# A nanobody against a Paenibacillus HRDC domain-containing protein

The target was an HRDC domain-containing protein from Paenibacillus.

Target sequence: TGGSSGRRDRSRVRDLSPSAVNETVFEQLRLIRRELAGREHVPSYIIFNDATLREMSVVCPQTEAEMLRVKGVGEVKYRKYGKPFLEFFQNEM

Starting nanobody, numbered sequentially along the chain: QVQLVESGGGLVQAGGSLRLSCTASGYSISIFNVAWYRQAPGKERELVAAIETDGSTFYADSVKGRFTISRDNTKNTVSLQMDSLKPEDTAVYYCNAIDADGRVPGGSEFWGQGTQVTVSS

All structures and changes in binding described here came from computation, not experiment.

## CDR3 and the binder residues around target Y45

Step 1 made the substitutions R103V, V104R and S108N in the binder's CDR3, and the variant ranked about level with the starting design. Where R103 had found no steady partner, valine lay against target A51 and K71. Position 104 stayed free of lasting contact, while position 108 kept a faint touch with target N49 and lost one with K71. The new packing brought no net gain in this combination, and the starting design remained the incumbent, the best design so far.

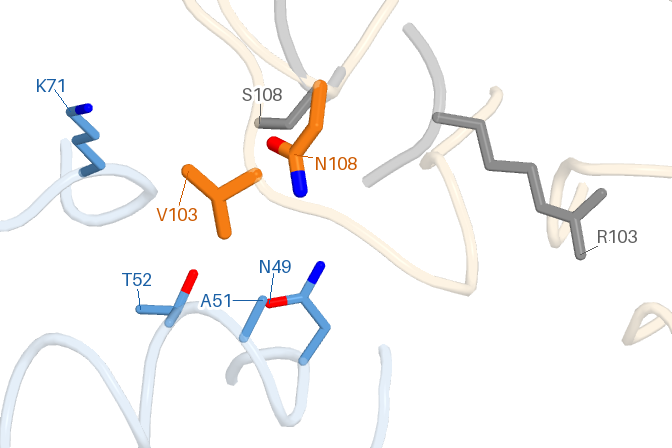
R103V and S108N near target N49, A51, T52 and K71, with the old binder laid onto the new pose (old side chains gray, new ones orange, target residues blue). Dashes in these pictures mark polar contacts in a single prediction; the text goes by what most predictions agree on, which may be fewer bonds.

In step 2, I98V, V104I and G107P left predicted affinity essentially unchanged. Valine at CDR3 position 98, one carbon smaller than isoleucine, still rested against target Y45 and N49. I104 had no consistent partner, and P107 lost the glycine's slight contact with target K71. A similar branched side chain apparently sufficed at 98, but nothing was carried forward.

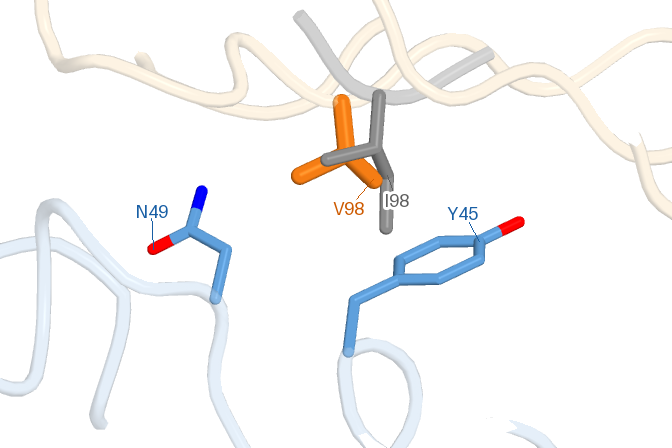
I98V beside target Y45 and N49.

Step 3 combined A35I in CDR1 with E52Y and F58L in CDR2, and scored far below the incumbent. The variant could not be placed reliably on the target. In the incumbent, A35 grazed target Y45, E52 lay against it, and F58 covered the target loop of H41, V42 and P43. Larger side chains may have crowded Y45, or leucine may have been a poor replacement for a flat aromatic ring. The set was discarded without separating these possibilities.

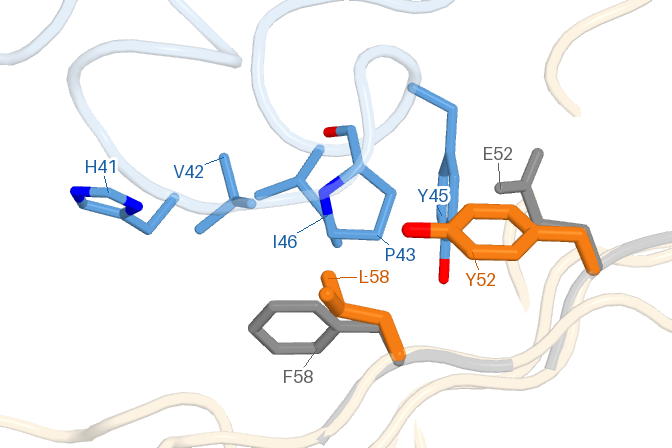
E52Y and F58L near target H41, V42, P43, Y45 and I46, with the variant laid onto the earlier pose.

## CDR3 along target N49 and A51

Step 4 introduced D99Y, G102T and R103V, which together were predicted to strengthen binding. D99 had only brushed target N49 and G102 had lacked a steady contact, whereas Y99 and T102 each formed a backbone hydrogen bond with N49. V103 settled against target A51, T52, E55, K71 and G72. The unchanged V104 gained a main-chain hydrogen bond to the backbone of target G72, although I98 stopped leaning on N49.

Backbone bonds depend on how a loop lies, so the substitutions probably reshaped CDR3 to follow the target. A small nonpolar valine can sit against an alanine and the carbon stems of glutamate and lysine. Yet R103V had also appeared in step 1 without a net gain, so the credit belonged to the group. All three entered the new incumbent.

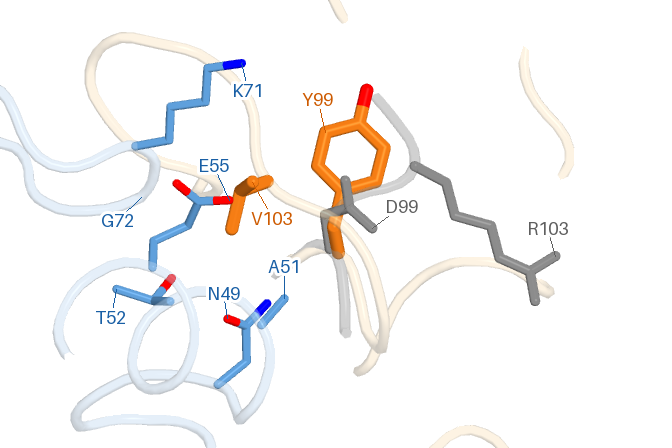
R103V and D99Y with target N49, A51, T52, E55, K71 and G72, the old binder laid onto the new pose.

Step 5 made D101K alone, and predicted affinity rose. Both aspartate and lysine had only a glancing contact with target A51, so the contacts did not explain the gain. Reversing the charge might have helped at a distance, since the target's acidic D50 and E55 lie near A51, but no salt bridge appeared. K101 was carried forward.

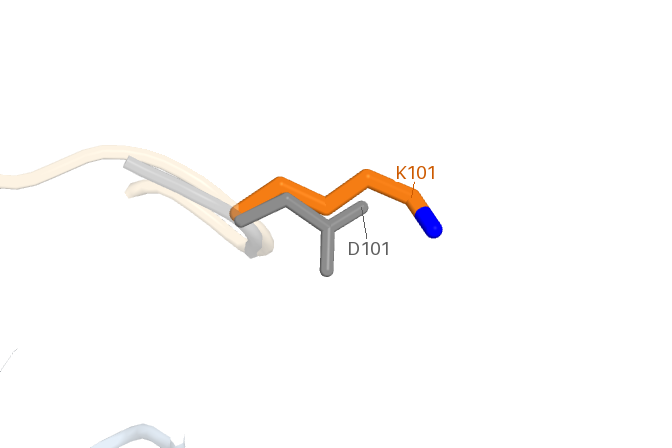
D101K, with no target residue close enough to be drawn.

## The target's H41–Y45 stretch and the flanks of CDR3

Step 6, with F58Y, A100V and T102I, ranked far lower than the incumbent and yielded no trustworthy model of the complex. Tyrosine added a polar hydroxyl to the ring that had covered target H41, V42 and P43. Valine enlarged a residue at the edge of target N49, and isoleucine replaced the threonine that had been hydrogen-bonded to N49. A backbone bond can still depend on the side chain, which influences the loop's shape. Any of these could have mattered, and none was kept.

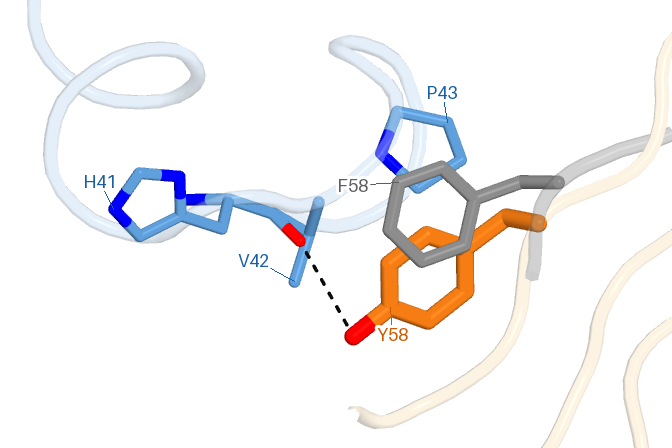
F58Y beside target H41, V42 and P43.

V34I, A50L and P105D, the substitutions of step 7, were predicted to destabilize the complex severely. No dependable binding arrangement emerged. The binder's A50 had sat directly against target Y45, with V34 at the fringe of the same residue, so leucine and isoleucine may have overfilled that space. Replacing P105, which skimmed target K71, also removed a constraint on the CDR3 backbone. The incumbent stood.

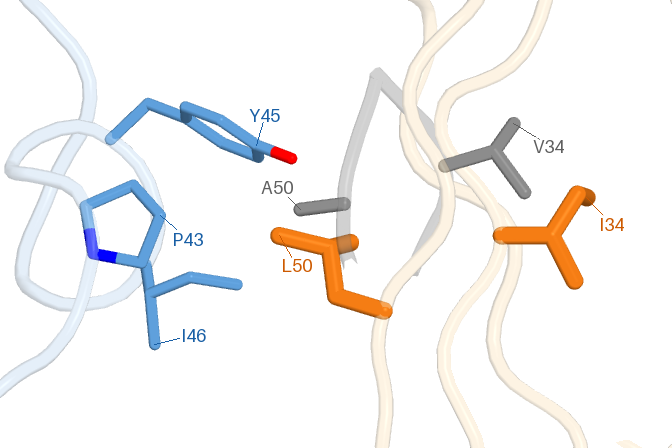
A50L and V34I near target P43, Y45 and I46.

Step 8 applied F58L, I98A and V104L and scored far below the incumbent, with the binder's position left uncertain. Leucine removed the ring facing the target's H41–P43 loop, and alanine removed most of the side chain that had met target Y45 and I46. Position 104 had supplied the main-chain bond to target G72. Thinning both nonpolar contacts at once was a plausible cause, and the variant was dropped.

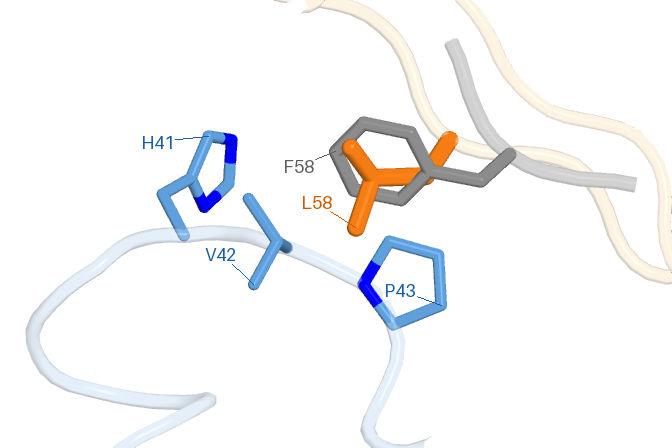
F58L with target H41, V42 and P43.

In step 9 the binder received N33D, Y99G and V104I, and predicted affinity fell steeply. Again no convincing complex was found. Aspartate put a negative charge where the neutral CDR1 residue N33 had rested on target Y45. Glycine may have loosened CDR3 just where Y99 bonded to target N49. V104I had been harmless in the company of step 2, although that was before position 104 bonded to target G72. The incumbent was retained.

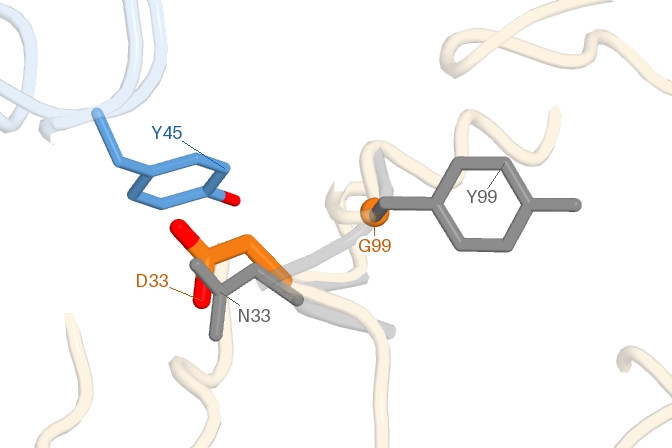
N33D and Y99G with target Y45, the variant laid onto the earlier pose.

Step 10 brought together F58L, P105Y and E109I. It ranked far lower, gave no reliable placement and was set aside. P105 and E109 had made only light contact with target K71 and K77, respectively, while F58 had lain firmly against the H41–P43 loop. Every variant containing F58L had now scored far below its incumbent. That suggested a need for the aromatic ring, though the substitution was never tested alone.

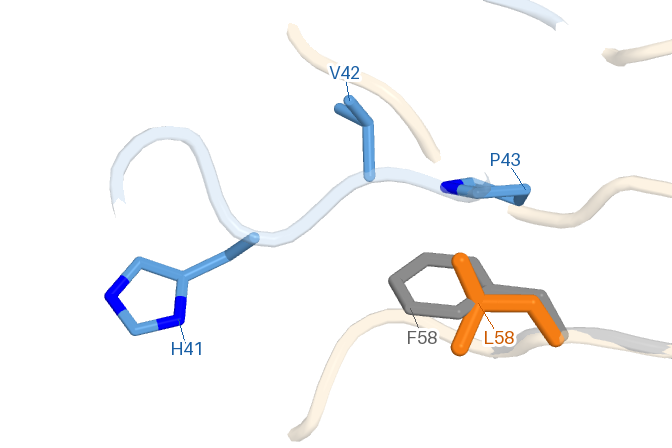
F58L near target H41, V42 and P43, with the variant laid onto the earlier pose.

## CDR3 from target N49 to K77

Step 11 tested I98L, Y99D and V103Y, which were predicted to weaken binding greatly. L98 kept target Y45 but lost I46. Restoring aspartate at 99 came with loss of that position's bond to target N49, and Y103 held none of the valine's contacts around target A51 and K71. The unchanged T102 and V104 also lost their bonds to target N49 and G72. CDR3 thus seemed to let go as a unit, perhaps because tyrosine was too large for the valine's niche or because the loop needed Y99. The variant was rejected.

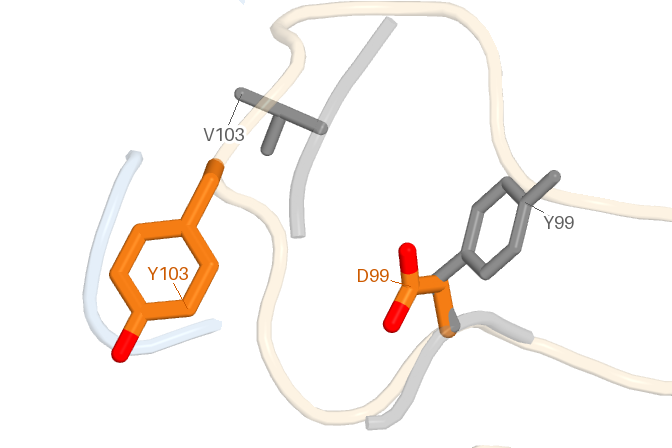
V103Y and Y99D, with the old binder laid onto the new pose and no target residue close enough to be drawn.

With V104R, G107R and S108N, step 12 scored above the incumbent. R104 gave up the main-chain bond to target G72 and merely grazed K71. R107 lost the glycine's light contacts with target G72, V73 and G74, while position 108 stayed at the edge of G72. Elsewhere, P105 came to rest against target K71, but I98 left I46 and V103 left T52 and G72.

These contacts, mostly losses, did not account for the gain, though they showed that the G72 bond was dispensable. V104R and S108N had been part of the level result in step 1, but the different background prevented crediting G107R. All three substitutions were carried forward.

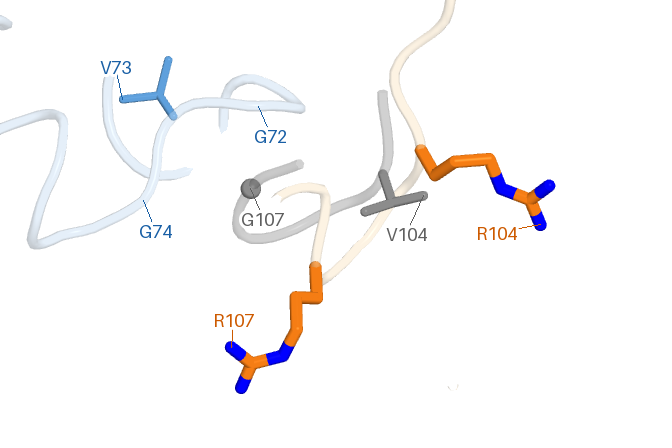
V104R and G107R near target G72, V73 and G74.

Step 13 made F58Y, I98M and V103L, and ranked far below the new incumbent. Y58 retained target P43 but lost H41 and V42. M98 still met target Y45, and L103 still met A51, E55 and K71, yet T102 lost its bond to N49 and P105 its contact with K71. The longer leucine may have pushed neighboring CDR3 residues away, or the added hydroxyl at 58 may have shifted the binder. Conservative substitutions could keep much of their own contact while the interface around them frayed. None was adopted.

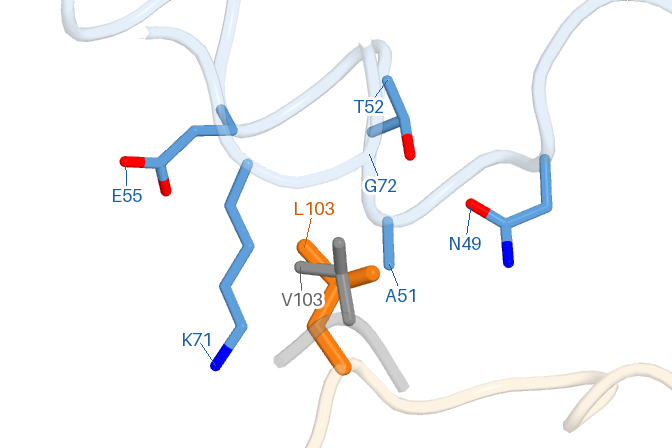
V103L among target N49, A51, T52, E55, K71 and G72.

Step 14 consisted of E109D, and predicted affinity fell. The glutamate had just reached target K77, whereas aspartate made no lasting contact. Since both are negatively charged, the likely difference was reach: one fewer methylene may have left the carboxylate too far from the lysine. E109 stayed.

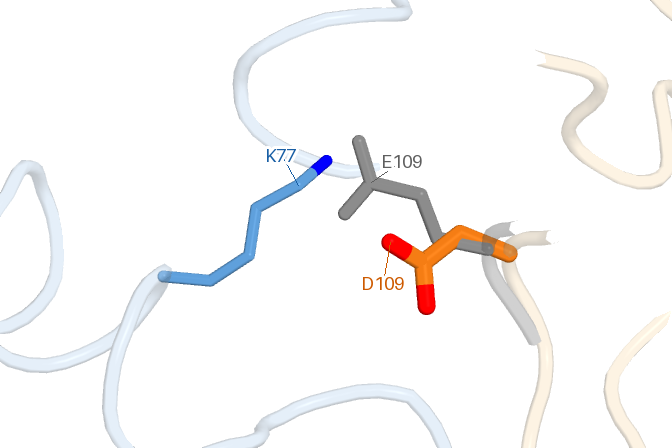
E109D near target K77.

## The binder's N33 and E52 against target Y45

N33F, V34I and Y99V made up step 15 and were predicted to destabilize the complex greatly, leaving no credible bound arrangement. Phenylalanine and isoleucine added bulk beside target Y45, while valine replaced the tyrosine whose position bonded to target N49. Either region could have been responsible, and the incumbent was unchanged.

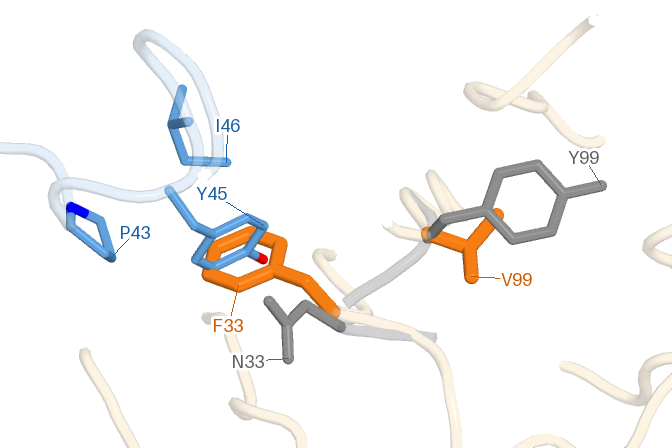
N33F and Y99V with target P43, Y45 and I46, the variant laid onto the earlier pose.

Step 16 made only N33T, which scored far below the incumbent and was not kept. The variant had no dependable placement on the target. Threonine is polar and close to asparagine in size, but it branches next to the backbone and lacks the flat amide. The contact with target Y45 therefore seemed to require more than a small polar residue.

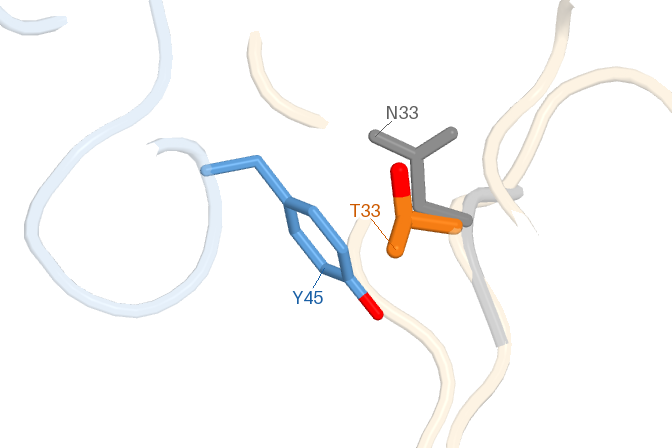
N33T beside target Y45, with the variant laid onto the earlier pose.

In step 17, N33K alone was predicted to weaken binding drastically, again without a reliable complex, and N33 was retained. Lysine can interact favorably with an aromatic ring, but that evidently did not suffice against target Y45. Variants with acidic, aromatic, branched and basic residues at 33 had all ranked far lower. The simplest inference was that asparagine's particular shape and neutral amide suited this spot.

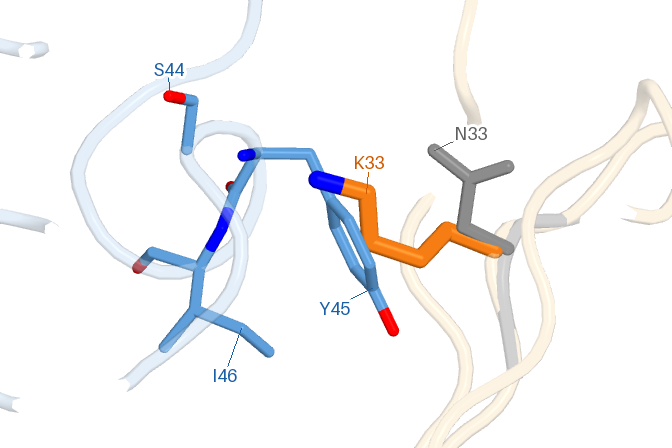
N33K near target S44, Y45 and I46, with the variant laid onto the earlier pose.

Step 18 combined E52N, T102V and R104S. It ranked far lower than the incumbent, could not be positioned with confidence and was discarded. Asparagine shortened and neutralized the residue that had lain along target Y45. Valine kept the shape of T102 but removed its hydroxyl, which may have supported the loop's bond to target N49, and serine removed an arginine at the margin of K71. As with T102I in step 6, the accompanying substitutions left the threonine's role unproven.

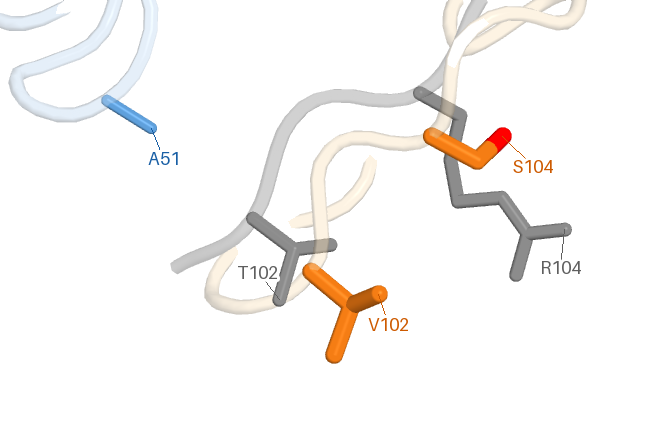
T102V and R104S with target A51, the variant laid onto the earlier pose.

## The whole interface

The best design was that of step 12, carrying D99Y, D101K, G102T, R103V, V104R, G107R and S108N, all in CDR3. It ranked far higher than the starting nanobody, and its interface was predicted with confidence.

Final sequence: QVQLVESGGGLVQAGGSLRLSCTASGYSISIFNVAWYRQAPGKERELVAAIETDGSTFYADSVKGRFTISRDNTKNTVSLQMDSLKPEDTAVYYCNAIYAKTVRPGRNEFWGQGTQVTVSS

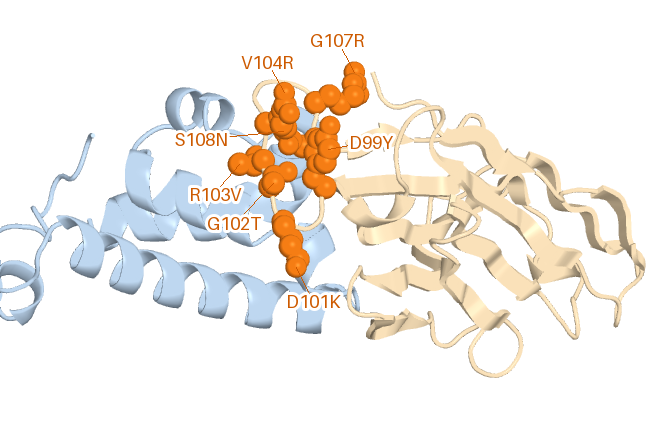
The final complex, with the target pale blue, the binder pale orange and the side chains that differ from the start as orange spheres.

The predictions favored preserving a close fit around target Y45, supplied by the binder's N33, A50, E52 and I98. Asparagine at 33 had the firmest support, from single substitutions. Grouped substitutions suggested keeping 50 small, 52 glutamate and 98 branched and nonpolar. Against the target's H41–P43 loop, the favored residue was phenylalanine at 58, with framework L47 also meeting V42.

In CDR3, the predictions favored Y99 and T102 making backbone hydrogen bonds with target N49, a compact valine at 103 against A51, E55 and K71, and P105 beside K71. They preferred lysine to aspartate at 101, and glutamate to aspartate at 109, near target K77. R104, R107 and N108 were favored only as a set, with little direct contact.

They argued against replacing N33 or shortening E109. Less directly, they disfavored added bulk around target Y45, leucine or tyrosine at binder position 58, larger side chains at 103, and changes to Y99 or T102 that could unsettle the loop along target N49.